# Reading a nanobody interface on a bacterial DUF6985 protein

The starting design is a 113-residue nanobody (VHH) that meets its target, a bacterial DUF6985 domain-containing protein, with both its CDR loops and its framework.

Target sequence: MNKQKINVWGRDFELDVVYDCYEGEEVLSTQREALERFLTMPILISDSKKAVENYCLNRNSDEIGAQSVENIFKYVIPKSLYIQRTADDSRVVALMCAYKFDVDNGIAVVFKNERFDRVGTQNIIL

Starting design: DVQLQASGGGSVQAGGSLRLSCVASQNILSFWFMGWYRQVPGSQRERVALILRESTDYAGSVEGRFTISRDNAKNSIYLQMNNLKPEDSAVYYCRAMNKGSYWGQGTQVTVSS

In silico complex, binder last:
Amino acid sequence: MNKQKINVWGRDFELDVVYDCYEGEEVLSTQREALERFLTMPILISDSKKAVENYCLNRNSDEIGAQSVENIFKYVIPKSLYIQRTADDSRVVALMCAYKFDVDNGIAVVFKNERFDRVGTQNIIL
Amino acid sequence: DVQLQASGGGSVQAGGSLRLSCVASQNILSFWFMGWYRQVPGSQRERVALILRESTDYAGSVEGRFTISRDNAKNSIYLQMNNLKPEDSAVYYCRAMNKGSYWGQGTQVTVSS
């Protein structure tokens, strides 16, 4: 399995890279391009931090006990980069994270065509 | 590596039932989730049901009719499909994911009106 060193919100991680790839088929060229382009644009990840903090506050403000998130890694831990298989040639990368307040569903931070798209449970991209 | 074998497809009239099985070659507790997807020709595979450590998730079109379950001793998951409709006709695929993404071979489900 491929690993990728990546800075997420100011901390370095070594993340698994997971391509959605059908049995007996190759990873698509668009999926390889999606990762390649994503890695050249670290601003995408850094700019997503506020959206993820807001997601946490919107869902779990009582458990957080504050109006802001001082240390996002208290609640959200990046685990992998998921490269979606698409039929329409779009490039979709998701930062898949463990979430303290929803261990089963986690958090997915979705980027589409080198732009932040959305934050949600991991199911939104699976 | 990881092998997933899906079975249990077949033909049935609308209103009928089928039970799909998927056997993994490895301990299924090592996966973050397993699930069932389906595909009609010319479309992407669509999520039908997922089973996670403590929860399940269903597509709205099958909720209340389909039930996903797990038997850890047999390294298997199942999809009980009740009250089948013609629009449920598809090739059904088992999926598992951890540090890799794995798909089984499909099993055809055909529902006639």
């Amino acid at each position: 399995m491929n690993k990728q060193k990546i800075n997420v919100w100011g901390r370095d991680f070594e993340l698994d890279v997971v391509y959605d790839c059908y049995e007996g088929e190759e990873v698509l060229s668009t999926q390889r391009e999606a990762l390649e382009r994503f890695l050249t644009m670290p601003i995408l990840i850094s700019d997503s931090k506020k959206a993820v903090e807001n997601y946490c506050l919107n869902r779990n403000s009582d458990e957080i006990g504050a109006q802001s998130v001082e240390n996002i890694f208290k609640y959200v831990i990046p685990k992998s980069l998921y490269i979606q298989r698409t039929a329409d040639d779009s490039r979709v990368v998701a930062l898949m994270c463990a979430y303290k307040f929803d261990v089963d569903n986690g958090i997915a931070v979705v980027f589409k065509n080198e732009r932040f798209d959305r934050v949600g449970t991991q199911n939104i991209i699976l | 590596d990881v092998q997933l074998q899906a079975s249990g497809g077949g033909s049935v009239q609308a209103g009928g039932s089928l039970r799909l099985s998927c056997v993994a070659s490895q301990n299924i507790l090592s996966f973050w989730f397993m699930g069932w997807y389906r595909q009609v020709p010319g479309s992407q595979r669509e999520r039908v049901a997922l089973i996670l450590r403590e929860s399940t998730d269903y597509a709205g079109s099958v909720e209340g009719r389909f039930t996903i379950s797990r038997d850890n001793a047999k390294n298997s998951i199942y999809l009980q499909m009740n009250n089948l409709k013609p629009e449920d006709s598809a090739v059904y695929y088992c999926r598992a994911m951890n540090k890799g993404s794995y798909w089984g071979q499909g099993t055809q489900v055909t529902v006639s009106s």

Each chain is numbered sequentially, without an antibody numbering scheme. All structures and outcomes here come from computation, not measurement.

The binder's Phe33, Tyr37 and Met97 gather around the target's last residue, Leu126, while CDR2 lies along target Asp104. In CDR3, binder Arg95 forms a salt bridge with target Asp20 and a hydrogen bond with target Tyr82. Framework Arg45 and Trp103 rest against target Tyr22.

Each candidate is made from, and compared with, the best design so far, called the working design. All swaps are in the binder.

## Around target Leu126 and Asp104

What do Phe33Ile and Arg53His together do to complex formation? It is predicted to be strongly disfavoured. Phe33 in CDR1 covers target Leu126, whereas Arg53 in CDR2 only grazes target Val103 and Asp104. The candidate has no reliable pose, and either swap could be responsible.

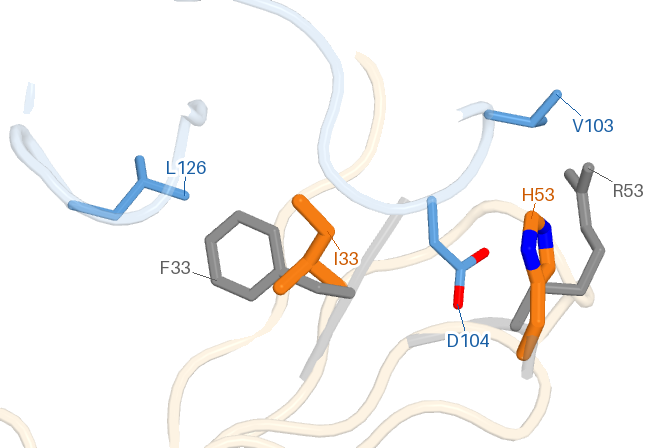
Phe33Ile and Arg53His are overlaid on the earlier pose near target Val103, Asp104 and Leu126, with old side chains gray, new ones orange and target residues blue. In every panel, a dashed line is a polar contact in that particular model; only those that persist from model to model count as bonds in the text.

Does Phe33Ile cost any binding when paired with Gly100Val? Yes, the predicted loss is large, again without a dependable pose. Gly100 in CDR3 only skims target Val18. The shared swap casts suspicion on losing the aromatic ring, though neither candidate isolates it.

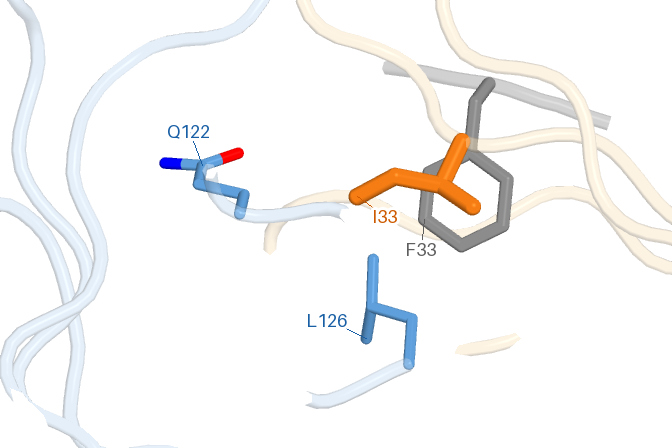
Phe33Ile is shown with target Gln122 and Leu126.

Should Leu52Trp with Lys99Arg bind worse than the working design? Yes, it is expected to bind far worse. Trp52 trades leucine's contact with target Asp104 for hydrogen bonds to that residue's backbone and to target Asn105. Arg99 gains a salt bridge with target Asp16 but sits near the like-charged target Lys3. Meanwhile, binder Tyr37 and Arg47 lose their hold on target Leu126, which may outweigh the gains.

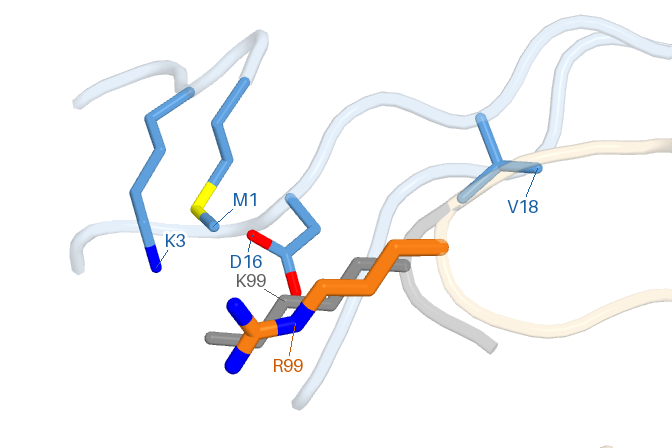
Lys99Arg is shown with target Met1, Lys3, Asp16 and Val18.

## CDR3 beside target Asp20

Is Gly100Tyr with Ser101Asp worth pursuing? No, predicted binding is much poorer, and the pose is uncertain. The original small residues skirt the target from Val18 to Cys21. Tyrosine may crowd this stretch, and aspartate may repel target Asp20.

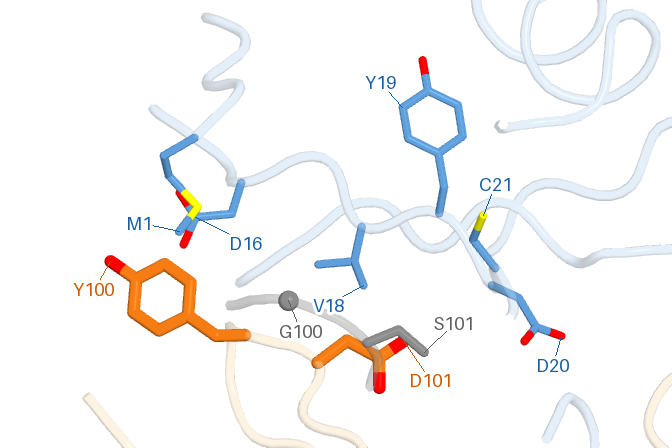
Gly100Tyr and Ser101Asp are shown with target Val18, Tyr19, Asp20 and Cys21.

How do Gly100Lys and Ser101Lys affect complex formation? It is predicted to be heavily disfavoured, with no trustworthy pose. Positive charge fares no better than negative, so limited room, or a need for glycine's flexibility, is a likelier explanation.

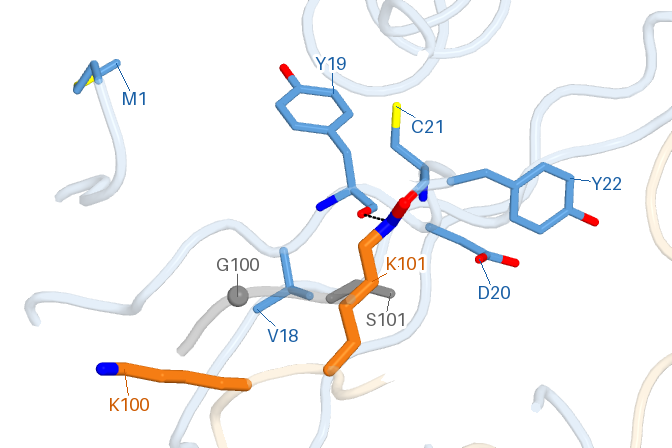
Gly100Lys and Ser101Lys are shown with target Val18, Asp20 and Tyr22.

Does Leu50Gly with Arg95Pro cost binding? Yes, a great deal in the prediction, which settles on no clear pose. Leu50 only brushes target Asn123, but proline cannot replace Arg95's bonds to target Asp20 and Tyr82. Either swap could also unsettle the nanobody's fold.

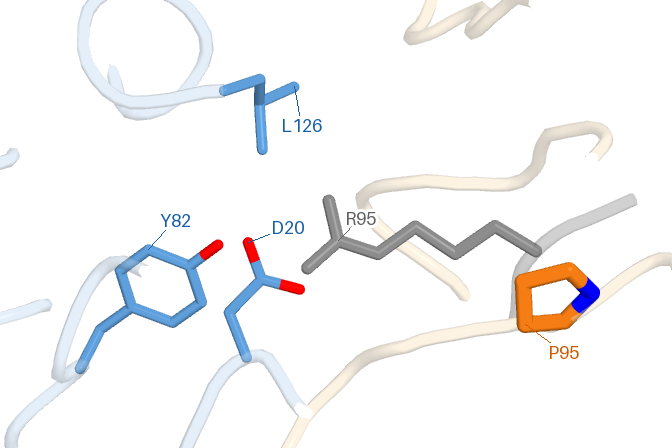
Arg95Pro is shown with target Asp20, Tyr82 and Leu126.

## CDR1, CDR2 and their neighbours

Should Asp57Val bind worse than the working design? Yes, far worse by prediction, and no convincing pose emerges. Asp57 in CDR2 has only marginal contact with target Asn123, which does not explain so large a drop.

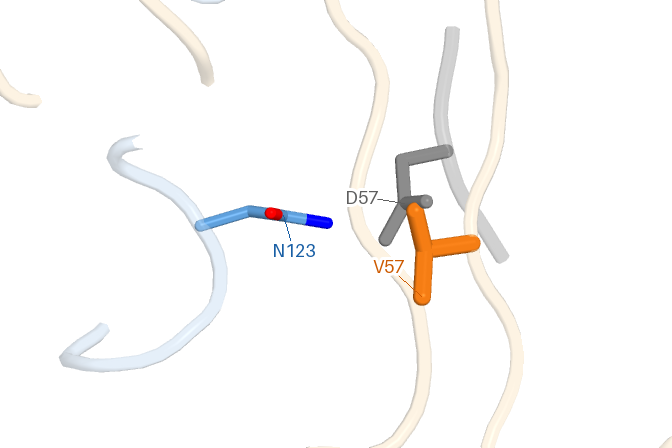
Asp57Val is shown with target Asn123.

Is Trp32Gln with Leu52Ser worth pursuing? Yes, it is predicted to bind better. Trp32 hardly reaches target Ser80, whereas Gln32 hydrogen-bonds to target Gln122 and the backbone of target Asp104. Ser52 exchanges leucine's contact with Asp104 for a hydrogen bond to target Asn105, and binder Phe33 now also touches target Asn105, Gln122 and Asn123. Smaller polar side chains seem to suit this polar patch. Both swaps enter the working design and share the credit.

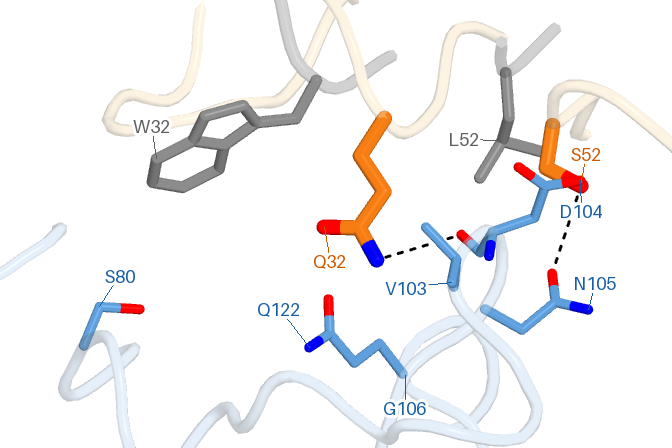
Trp32Gln and Leu52Ser are shown with target Ser80, Asp104, Asn105 and Gln122.

What do Phe33Lys and Ser101Gln do to complex formation? It is predicted to be strongly disfavoured, leaving the pose unresolved. Lysine probably cannot replace the ring's broad contact from target Asn105 to Leu126, and glutamine adds bulk beside target Asp20.

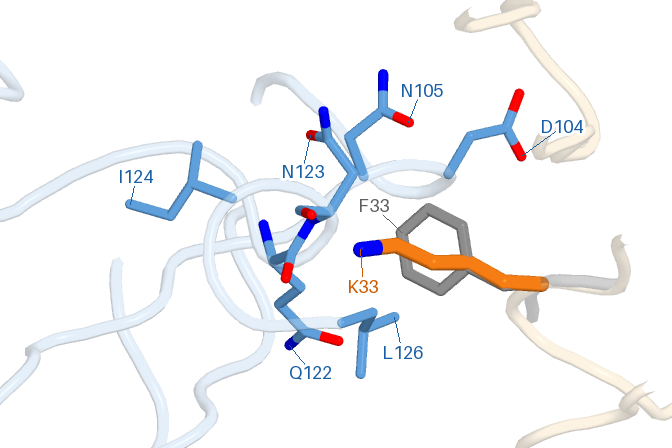
Phe33Lys is overlaid on the earlier pose near target Asn105, Gln122, Asn123 and Leu126.

Does Gln32Asn with Ser101Arg cost binding? Yes, the computed loss is severe, with no credible pose. Asparagine may be too short for glutamine's bonds to target Asp104 and Gln122, but enlarging Ser101 is equally suspect.

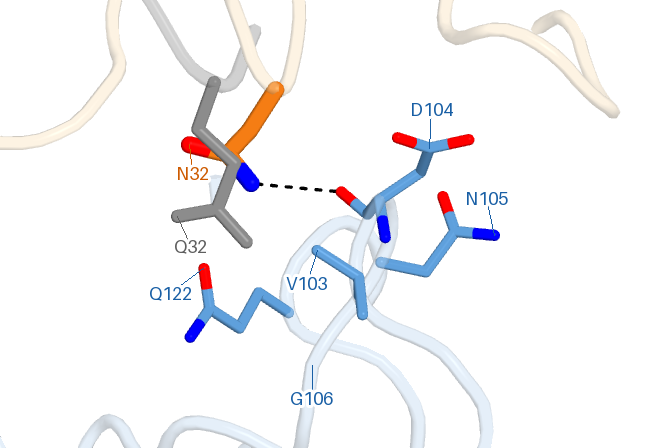
Gln32Asn is shown with target Val103, Asp104 and Gln122.

Should Glu54Ser with Arg95Lys bind worse than the working design? No, it is expected to bind better. Glu54 bonds to target Asp104 only through its backbone, while Ser54 nestles against that residue and hydrogen-bonds to it and to target Asn105. Lys95 keeps arginine's links to target Asp20 and Tyr82. Binder Ser101 gains a bond to Asp20, and binder Gln32 trades target Gln122 for the backbone of target Val103. Removing a negative charge beside Asp104 plausibly helps, though neither swap is tested alone. Both are carried forward.

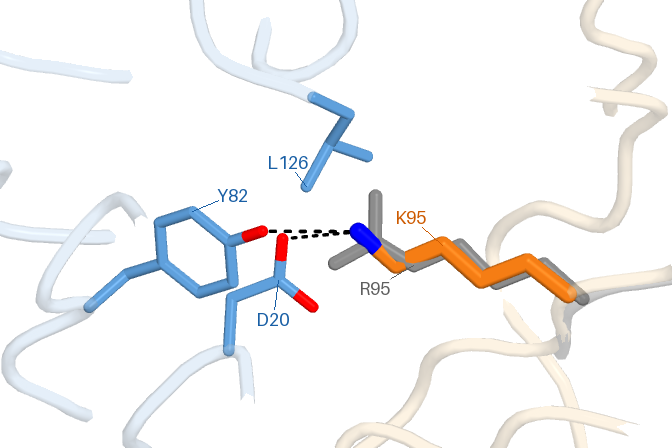
Arg95Lys is shown with target Asp20, Tyr82 and Leu126.

Is Ser52Gln with Lys95Arg worth pursuing? No, predicted binding falls sharply. Arg95 has the same partners as lysine, and Gln52 keeps the bond to target Asn105 while adding one to the backbone of target Asp104. However, binder Gln32 loses its bonds to the backbone of target Val103 and Asp104, perhaps displaced by the longer Gln52.

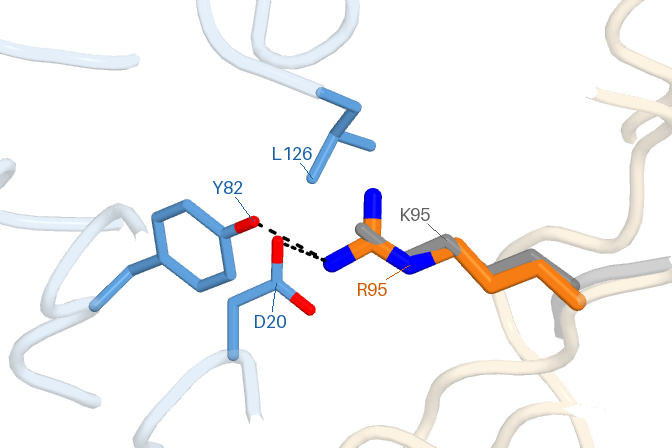
Lys95Arg is shown with target Asp20, Tyr82 and Leu126.

How does Ser54Pro affect complex formation? It is predicted to be greatly disfavoured. Proline still touches target Asp104, but it has neither a hydroxyl nor a backbone NH, and the hydrogen bonds to target Asp104 and Asn105 disappear. Binder Ser55 also lets go of Asn105. Position 54 appears to need a hydrogen-bond donor.

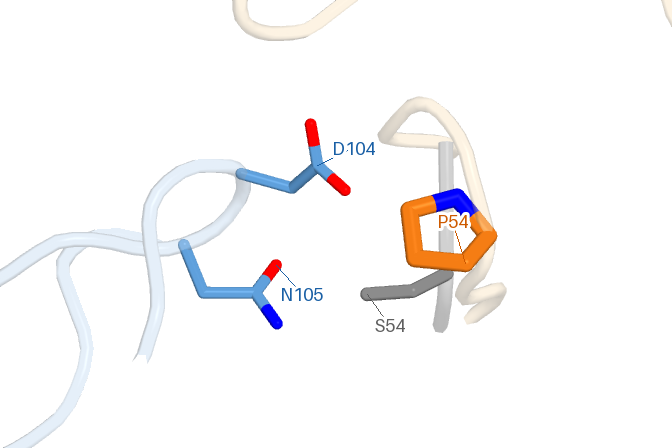
Ser54Pro is shown with target Asp104 and Asn105.

Does Ser55Asp cost binding? No, predicted binding holds about level. Aspartate preserves serine's hydrogen bond to target Asn105, suggesting that either small polar residue serves. The working design keeps Ser55.

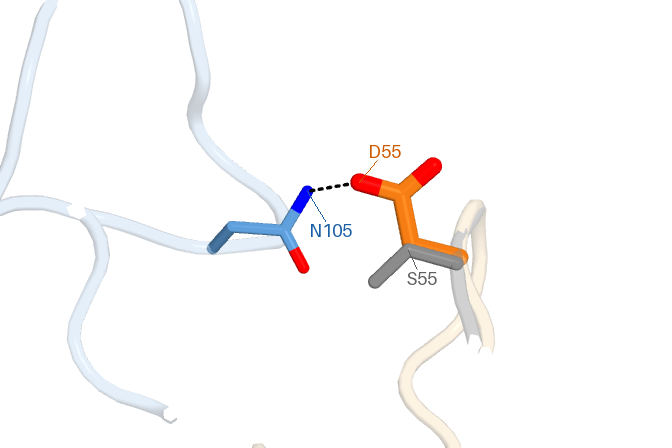
Ser55Asp is shown with target Asn105.

Should Gln32Ile with Ser52Trp bind worse than the working design? Yes, the model puts it far behind. Isoleucine's side chain cannot bond to the backbone of target Val103 and Asp104, and it finds no lasting contact. Trp52 retains the bond to target Asn105 and reaches target Asn123, but binder Phe33 and Ser54 lose Asn105, possibly through crowding.

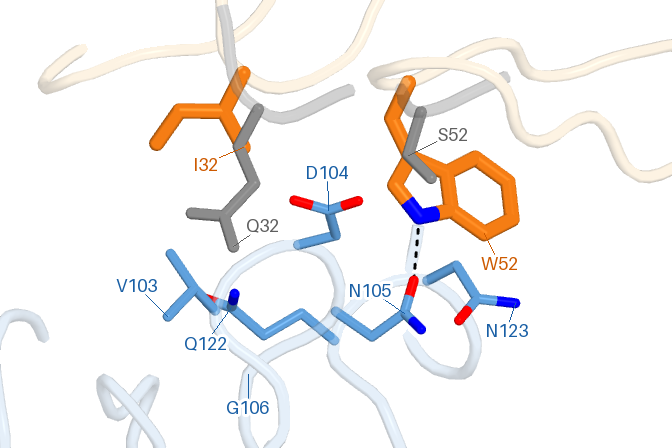
Gln32Ile and Ser52Trp are shown with target Val103, Asp104, Asn105 and Asn123.

## Along the target's strands and C-terminal end

Is Lys99Ser worth pursuing? Not for binding, which is predicted to stay about the same. In the working design, Lys99 only grazes target Asp16 and Val18, and serine does likewise, so this CDR3 side chain seems to contribute little. Lys99 stays.

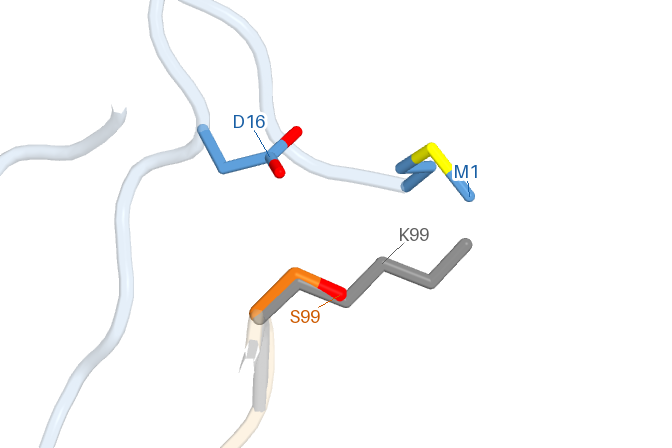
Lys99Ser is shown with target Met1 and Asp16.

What does Phe33Leu do to complex formation? It is predicted to be strongly disfavoured. Leucine keeps contact with target Gln122 and Leu126 but misses target Asn105 and Asn123, and binder Gln32 and Ser54 lose hydrogen bonds too. This lone swap suggests that hydrophobicity is not enough, and that the broad, flat ring matters.

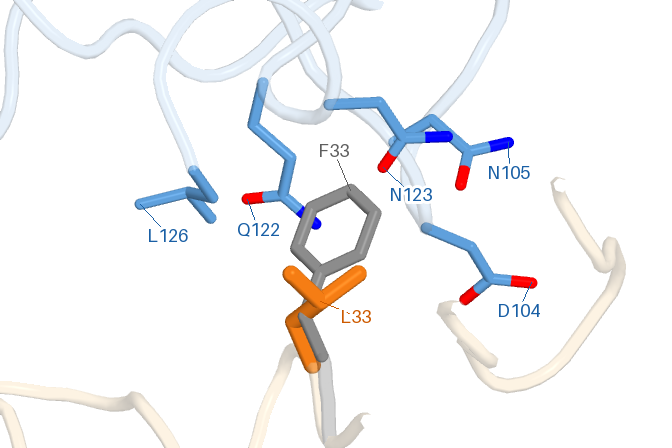
Phe33Leu is shown with target Asn105, Gln122, Asn123 and Leu126.

Does Met97Tyr cost binding? No, a gain is predicted. Tyrosine keeps methionine's contacts with target Tyr82 and Leu126, reaches target Met96 and hydrogen-bonds to target Ser80. Binder Tyr37 also gains a bond to the backbone of Leu126. The ring probably fills this hydrophobic patch better while its hydroxyl finds a polar partner. Tyr97 joins the working design.

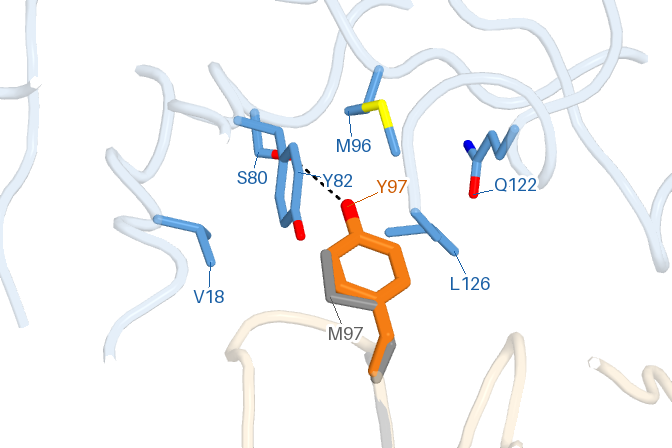
Met97Tyr is shown with target Ser80, Tyr82, Met96 and Leu126.

Should Tyr97Glu bind worse than the working design? Yes, it is expected to bind much worse. Glutamate holds none of tyrosine's contacts, binder Tyr37 loses its bond to target Leu126, and the pose shifts. A charged group is probably ill suited to the patch that accepts methionine and tyrosine.

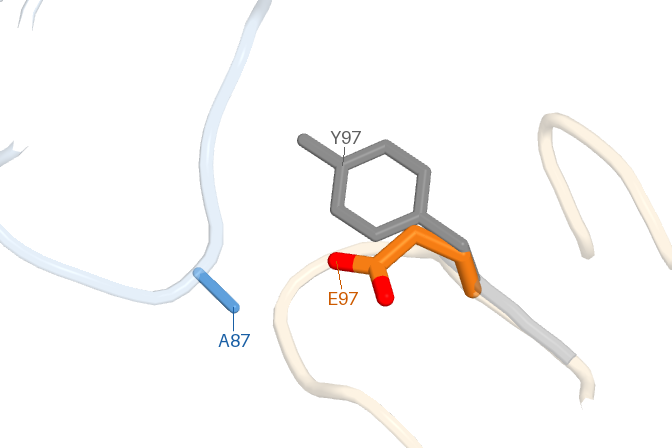
Tyr97Glu is shown in an overlay of the two binders, with target Ala87.

## What this target wants

The best design overall carries Trp32Gln, Leu52Ser, Glu54Ser, Arg95Lys and Met97Tyr. It is predicted to bind far better than the start, with a confidently modelled interface.

Final design: DVQLQASGGGSVQAGGSLRLSCVASQNILSFQFMGWYRQVPGSQRERVALISRSSTDYAGSVEGRFTISRDNAKNSIYLQMNNLKPEDSAVYYCKAYNKGSYWGQGTQVTVSS

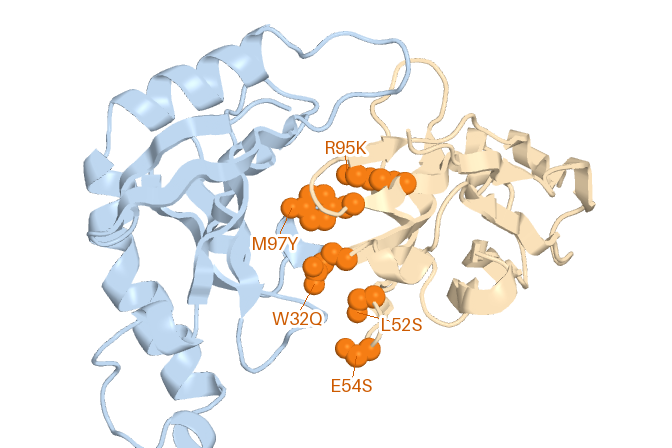
The final complex shows the target in pale blue, the binder in pale orange and the side chains that differ from the start as orange spheres.

The predictions favor aromatic residues around target Leu126: phenylalanine at binder position 33, and tyrosine at 97, where it also reaches target Ser80. Along the target's Val103 to Asn105 loop, they favor hydrogen bonding from binder Gln32, Ser52 and Ser54, with serine or aspartate at 55. Target Asp20 is met by a positive charge at binder position 95, lysine in the best design. Binder Asp57, which ends up bonded to target Asn123, is worth keeping. The framework's Tyr37, Gln44, Arg45, Arg47 and Trp103 complete the interface but are never varied, and position 99 tolerates serine.

The predictions weigh against leucine at 33, proline at 54, valine at 57 and glutamate at 97. Larger residues at 52, 100 and 101 also look unfavourable, although that evidence comes only from paired swaps. A new contact appears to be worth little when neighbouring residues lose theirs.